Engineer: The target is a PqqD family protein from an unclassified Sphingomonas: MIDDHSIIRRRPDLITADVDGESIVLNSVTGTFYQLNASAARIWQLVESPQTLAAMVAHLTERFDVTAEQCRVDVLELIESLQGRGLVETA

The starting binder is an antibody Fv: VH: QVQLQQSGPELVRPGVSVKISCKGSGHSFTNYIFHWVRQSHVKSLEWIGVIFAEDGNTNYNQRFKGKATMTVDKSSSTAYLELARLTSEDSAIYYCSRASVEFSFRPYYWGQGTTLTVSS VL: DIMLTQSPLSLPVSLGDQASISCRSSQGSPDKFFNPILEWYLQKPGQSPKLLIYKISKRFSGVPDRFSGSGSGTDFILKISRVEAEDLGVYYCFQIQDDTMTFGGGTKLEIK

The predicted pose of the binder on its target:
Amino acid sequence: MIDDHSIIRRRPDLITADVDGESIVLNSVTGTFYQLNASAARIWQLVESPQTLAAMVAHLTERFDVTAEQCRVDVLELIESLQGRGLVETA
Amino acid sequence: QVQLQQSGPELVRPGVSVKISCKGSGHSFTNYIFHWVRQSHVKSLEWIGVIFAEDGNTNYNQRFKGKATMTVDKSSSTAYLELARLTSEDSAIYYCSRASVEFSFRPYYWGQGTTLTVSS
Amino acid sequence: DIMLTQSPLSLPVSLGDQASISCRSSQGSPDKFFNPILEWYLQKPGQSPKLLIYKISKRFSGVPDRFSGSGSGTDFILKISRVEAEDLGVYYCFQIQDDTMTFGGGTKLEIK
Repeated sequence: MIDDHSIIRRRPDLITADVDGESIVLNSVTGTFYQLNASAARIWQLVESPQTLAAMVAHLTERFDVTAEQCRVDVLELIESLQGRGLVETA
Repeated sequence: QVQLQQSGPELVRPGVSVKISCKGSGHSFTNYIFHWVRQSHVKSLEWIGVIFAEDGNTNYNQRFKGKATMTVDKSSSTAYLELARLTSEDSAIYYCSRASVEFSFRPYYWGQGTTLTVSS
Repeated sequence: DIMLTQSPLSLPVSLGDQASISCRSSQGSPDKFFNPILEWYLQKPGQSPKLLIYKISKRFSGVPDRFSGSGSGTDFILKISRVEAEDLGVYYCFQIQDDTMTFGGGTKLEIK
């Protein structure tokens, strides 16, 4: 279960290309490519360094017009999607 | 400048293997991702797979597993495509293509192509 | 696996005509956080393919503004507003989704 203190980080062996405000993530072990949409790319950039869920929500609510409650829901949904694809892990 | 120089045309009999080379120029070979693509009159463009020059890791189109083997040689800055048990259906132009980080790992820089003819 | 169906397979035109090429994917994106990678390539006679449109609608550097891409879901279109002689060749759509990369069958743009 991911909570506010869970640390989210990128798994190893991933290569990212950030072009035109989007990110493509390449798993160099499996050879899979993922094109993240603009909102997912913002979260992906935050986890270039390990981050807690709380820190991500705080960063996003300071910079975008979104409530902390809605932001937390959206971030959790994305983290679960990334985790299911083997792109992030919890520490 | 990025230039990909492929080996010359091949005319071979059925049942043999052939190895096509793609020599990269430029700065660091190991930071590159190479695609292999073939083009025939019947099937048009078909993606064969991708190889990561850093680690030699590969991802193959399922249709080419057992047919194609991709490797890299860091010392000669060369990517290779080996094709086994050739049949006339393997006659095609084979391209290597290098991905660029600026273009999000897409096949962007293309070699000139290597024509393979398998006599029937 | 993803299948990309292009139509028409051959498109005879006169210079100055508008041309429209269709590409239909057998699958849409399965996840709201990920976009399908959908691109268009042009292969002129005797040359290797060259990137023309990426991200569905973005022209690659140096591509004239008479080229436009559009589409969503499973249906994508490339338009050429006024065909010039240098535009002749075979157009391919291309899609990446997860570990699957697929070219369409091609559309030959040729003079009537």

Where does it sit?

Analyst: The heavy chain (HC) covers target strand residues I15, A17, I24 and L26 and the loop around S28. The light chain (LC) follows target F33 to N37 and reaches a helix bearing E77, S81 and R85. Numbering is sequential along each chain. All structures and outcomes here come from computation, not experiment.

Engineer: What does LC F33G in CDR-L1 do?

Analyst: It is predicted to be harmless, with no gain, so the parent stays. The ring's contacts with target A40, E77, L78 and S81 vanish, but the backbone hydrogen bond to target N37 survives. LC K32 and F34 make new contacts with the helix, which may compensate.

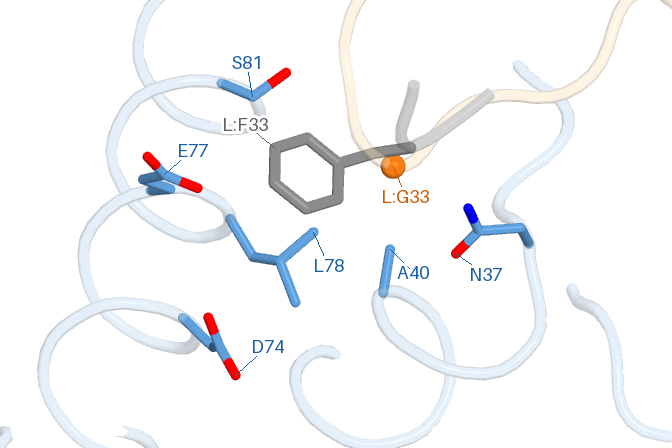
LC F33G beside target N37, A40, E77, L78 and S81, with the old side chain gray, the new one orange and target residues blue. Only one of the repeated predictions is pictured each time, with dashes for its possible hydrogen bonds; the text follows the consensus of the predictions, so the two can differ.

Engineer: And HC S104I in CDR-H3?

Analyst: The ranking hardly moves, and serine stays. It grazes target A17, V19 and I24, whereas isoleucine grazes only A17 and I24, and HC F105 loses target A17. Extra hydrophobic bulk brings no closer packing here.

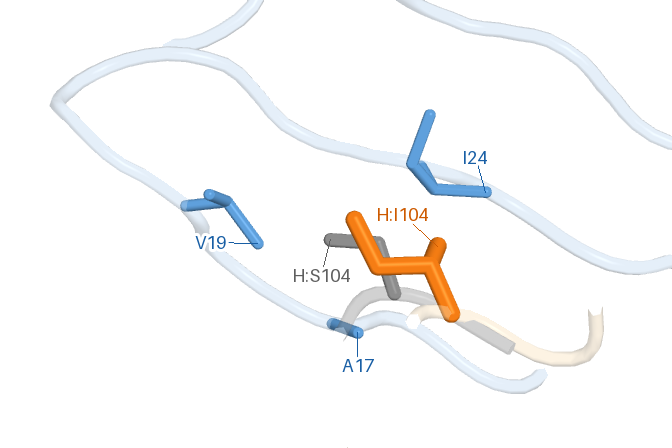
HC S104I with target A17, V19 and I24.

Engineer: How does LC D99G in CDR-L3 fare?

Analyst: It ranks level with the parent and is dropped. Aspartate only brushes target T32. Glycine takes over the backbone hydrogen bond to target F33 from LC D98, which gains a salt bridge to target R85. The contacts mostly change hands.

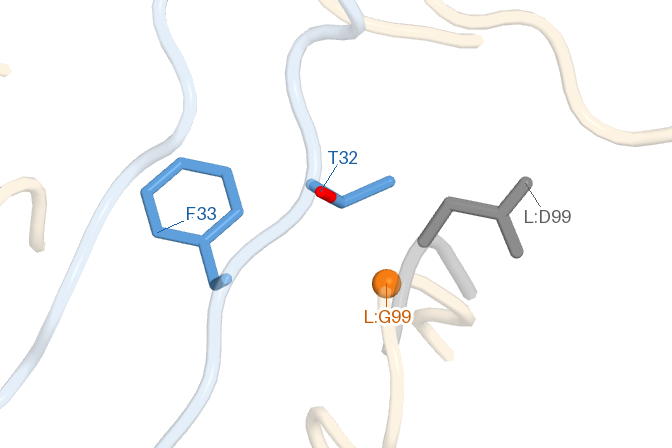
LC D99G with target T32 and F33.

Engineer: What about LC D99N?

Analyst: The modelled interface is essentially unchanged, so the parent stands. Asparagine rests more firmly against target T32, but neither substitution suggests that the charge at LC 99 matters much.

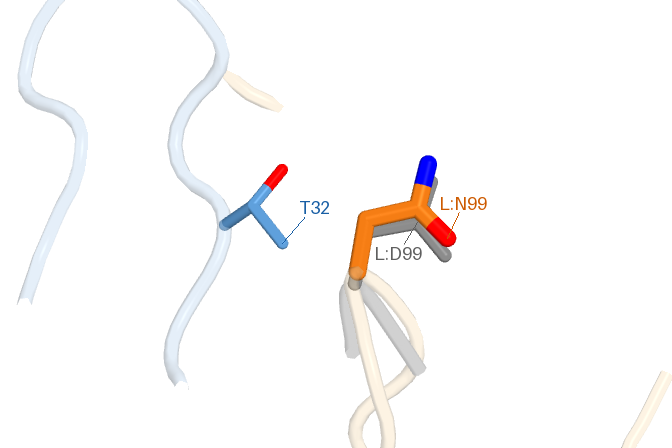
LC D99N with target T32.

Engineer: Suppose LC N35K comes with LC D98G.

Analyst: The modelled interface improves, making this candidate the parent. In CDR-L1, lysine preserves asparagine's contacts with target Q35 and N37, including the backbone bond to Q35, and its long, positive side chain adds a salt bridge to target E22. Glycine keeps the backbone bond to target F33, which needs no side chain. The salt bridge is a plausible cause, but the substitutions are not separated.

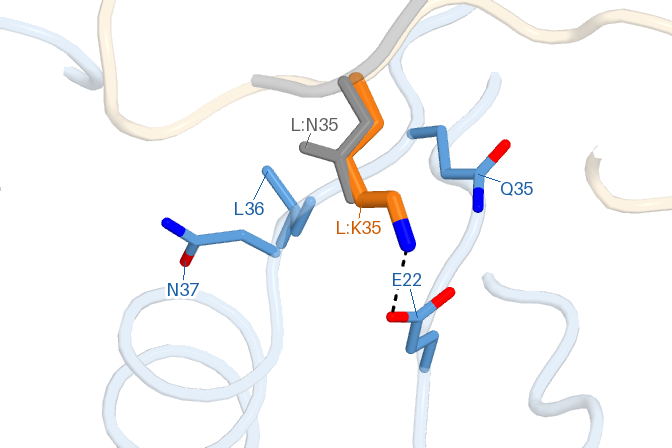
LC N35K with target E22, Q35, L36 and N37.

Engineer: What happens with HC F52I and HC S104M?

Analyst: Together they are predicted to boost binding, and both are kept. Serine lies against target I24 in this parent, while methionine covers A17 and V19 too. Its flexible, unbranched chain may fit where isoleucine does not. In CDR-H2, isoleucine at HC 52 gives up the ring's contact with target L26 and only skims S28 and G31. Elsewhere, HC N57 meets target V29 and LC K58 pairs with target D20, so the credit cannot be assigned.

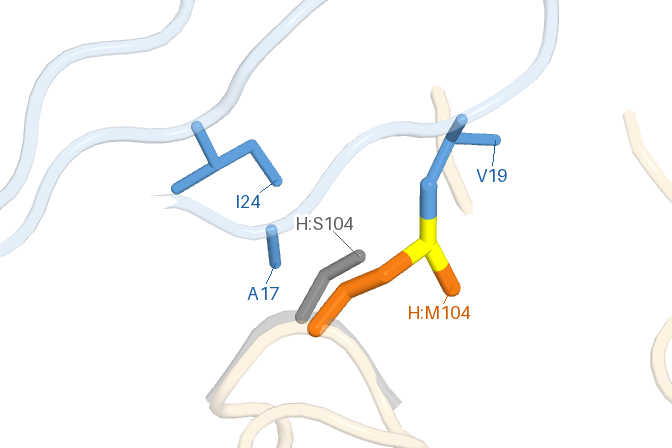
HC S104M with target A17, V19 and I24.

Engineer: And LC I96T in CDR-L3?

Analyst: This candidate ranks better and becomes the parent. Both side chains touch target F33, but with threonine, HC I33 shifts from target L26 to F33, and LC I37 gains target F33 and Y34, though LC F34 loses target L87. The smaller branched residue may let its neighbours close around the target's ring.

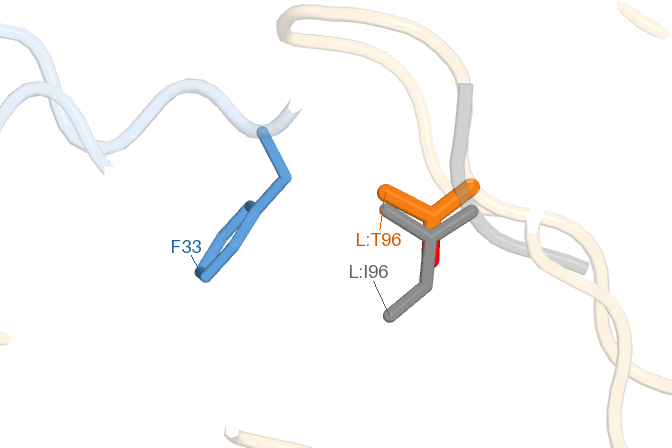
LC I96T with target F33.

Engineer: What comes of HC D55A with LC P36A, K58M and Q97L?

Analyst: The set is predicted to be neutral and is not kept. In CDR-L2, uncharged methionine loses lysine's salt bridge to target D20 and its contact with V19. The other positions have only marginal contacts to begin with: HC 55 with target S28, LC 36 with target Q35 and LC 97 with target F33. LC D99 gains target T32, but the contacts do not explain why the losses cost so little.

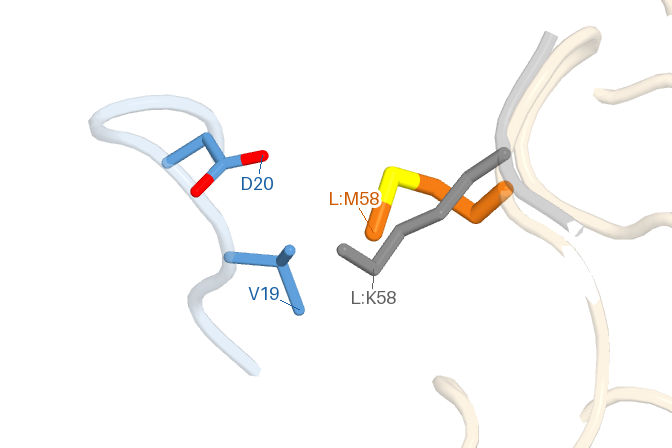
LC K58M with target V19 and D20.

Engineer: How about HC I33Y with LC K55R?

Analyst: The pair ranks about the same, leaving the parent in place. Tyrosine in CDR-H1 trades target F33 for L26. Arginine in CDR-L2 retains lysine's salt bridges to target D20 and E22, though not its hydrogen bond to the target V19 backbone. Either positive residue seems to suit this acidic patch.

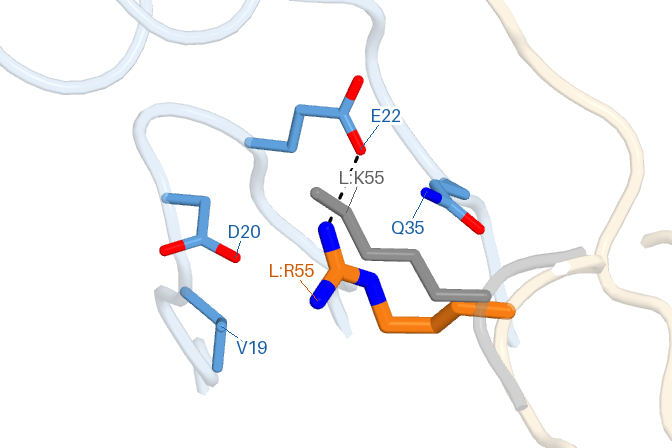
LC K55R with target V19, D20, E22 and Q35.

Engineer: And HC F105L alongside LC F34M?

Analyst: These are predicted to be harmless but no help, so both phenylalanines stay. Leucine reaches the same target residues, I15, A17, I24, L26 and F33, suggesting that this hydrophobic patch does not require a ring. Methionine holds target L36 and R85 but lets go of Y34.

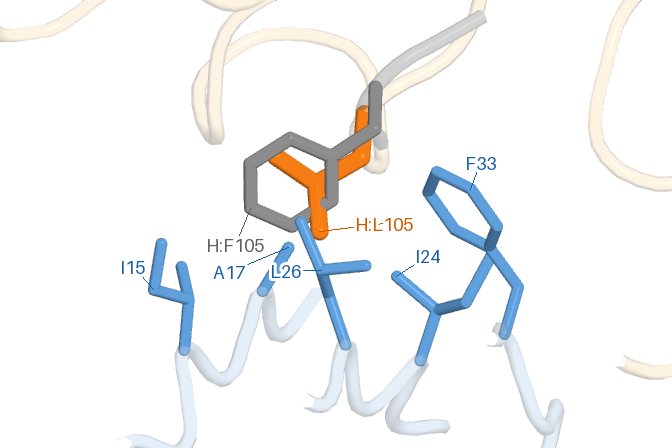
HC F105L with target I15, A17, I24, L26 and F33.

Engineer: What do LC K35N and LC G98D do?

Analyst: The modelled interface deteriorates, and this reversal is discarded. Both backbone bonds persist, but asparagine offers target E22 a hydrogen bond in place of a salt bridge, and LC K55 and K58 lose target V19. This supports the lysine and glycine as a pair, still without separating them.

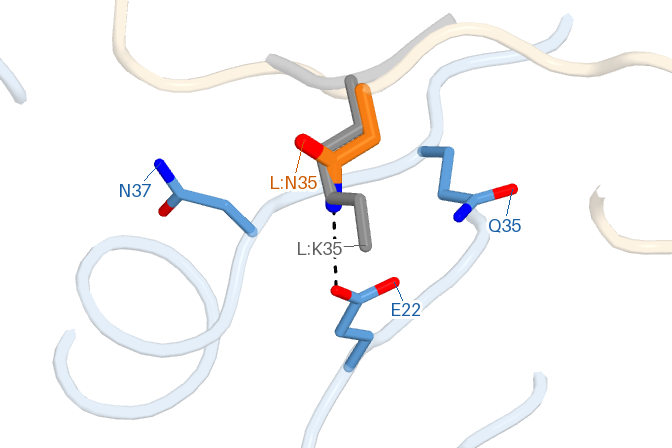
LC K35N with target E22, Q35 and N37.

Engineer: Where does HC N57I with LC G98P land?

Analyst: It ranks worse, so the parent holds. Isoleucine still touches target V29 but lacks the amide that bonds to the target S28 backbone. Proline keeps the bond to target F33 and adds contact with Y34, while LC P30 loses target R85 and LC F33 loses target A40. The missing hydrogen bond or a stiffer CDR-L3 could be responsible.

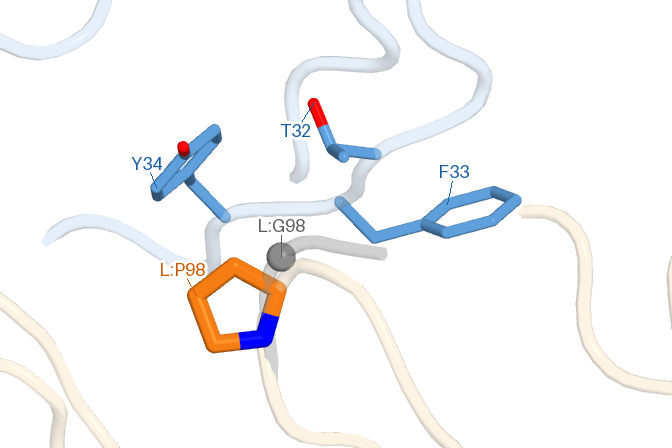
LC G98P with target T32, F33 and Y34.

Engineer: What about HC I33Y with LC T96N?

Analyst: They are predicted to diminish binding sharply, and neither is kept. Tyrosine leaves target F33 for I15 and L26. Asparagine still touches target F33, but LC I37 loses both it and target Y34. Since the tyrosine is tolerated alongside LC K55R, suspicion falls on the more polar asparagine, or on the combination, disturbing the packing around that ring.

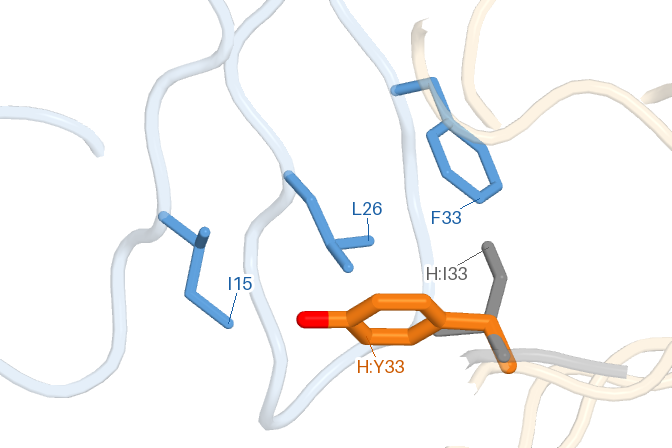
HC I33Y with target I15, L26 and F33.

Engineer: And HC N57K with HC F105W?

Analyst: This candidate ranks far worse and is dropped. Tryptophan keeps target F33 but loses I15, A17, I24 and L26, perhaps because it is too large to settle where phenylalanine and leucine fit. Lysine forfeits the bond to the target S28 backbone and only grazes V29. Either loss could contribute.

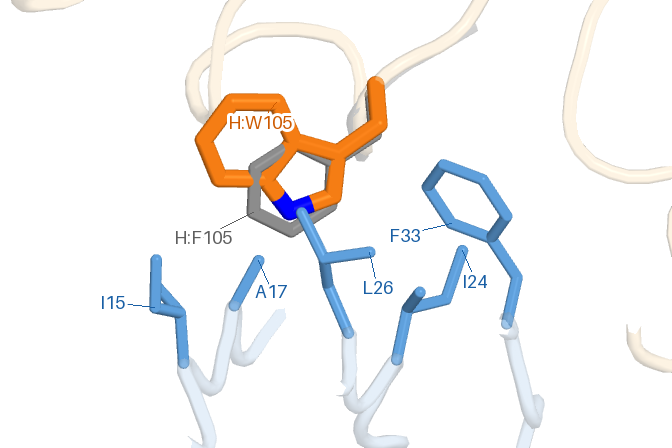
HC F105W with target I15, A17, I24, L26 and F33.

Engineer: What follows from HC D55N and Y108R with LC S29P and M101A?

Analyst: The set is predicted to be helpful and becomes the parent. Aspartate at HC 55 only brushes target S28, whereas asparagine, which can donate a hydrogen bond, engages its backbone. HC 108 and LC 29 have no stable target contact before or after. Alanine gives up methionine's contact with target F33, HC I33 regains target L26, and LC K55 loses its bonds to target V19 and D20. The new hydrogen bond may help, but no substitution is isolated.

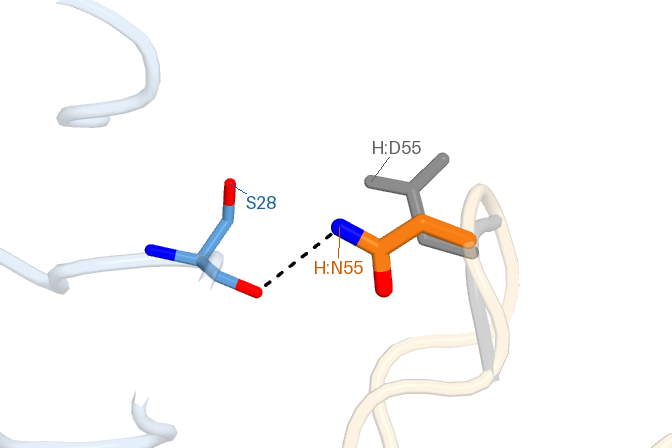
HC D55N with target S28.

Engineer: Which design is best overall?

Analyst: That candidate, which ranks far better than the start and has a confidently predicted interface. It carries HC F52I, D55N, S104M and Y108R, plus LC S29P, N35K, I96T, D98G and M101A: VH: QVQLQQSGPELVRPGVSVKISCKGSGHSFTNYIFHWVRQSHVKSLEWIGVIIAENGNTNYNQRFKGKATMTVDKSSSTAYLELARLTSEDSAIYYCSRASVEFMFRPRYWGQGTTLTVSS VL: DIMLTQSPLSLPVSLGDQASISCRSSQGPPDKFFKPILEWYLQKPGQSPKLLIYKISKRFSGVPDRFSGSGSGTDFILKISRVEAEDLGVYYCFQTQGDTATFGGGTKLEIK

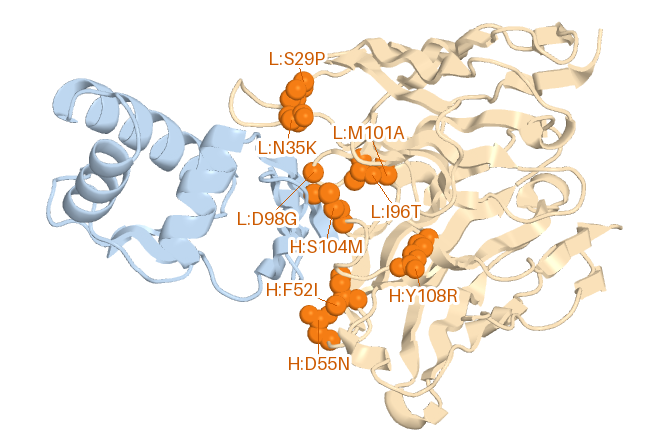
The whole final complex, target pale blue and binder pale orange, with side chains that differ from the start as orange spheres.

Engineer: So what does this target want from a binder?

Analyst: The predictions favor hydrophobic side chains over the target's strands: methionine at HC 104, phenylalanine or leucine at HC 105, and threonine at LC 96, with HC I33 and LC I37 around target F33. They favor positive residues at LC 35 and 55, facing target E22, and asparagines at HC 55 and 57, bonding to the target S28 backbone.

Backbone bonds from LC 33, 35 and 98 hold target N37, Q35 and F33, and glycine suffices at LC 98. LC D31 and K32 pair with target R85 and E77, though their value is untested. The ring at LC 33 and the charge at LC 99 look dispensable.

The changes to avoid, each seen only in combination, are tryptophan at HC 105, isoleucine or lysine at HC 57, asparagine at LC 35 or 96, and proline or aspartate at LC 98.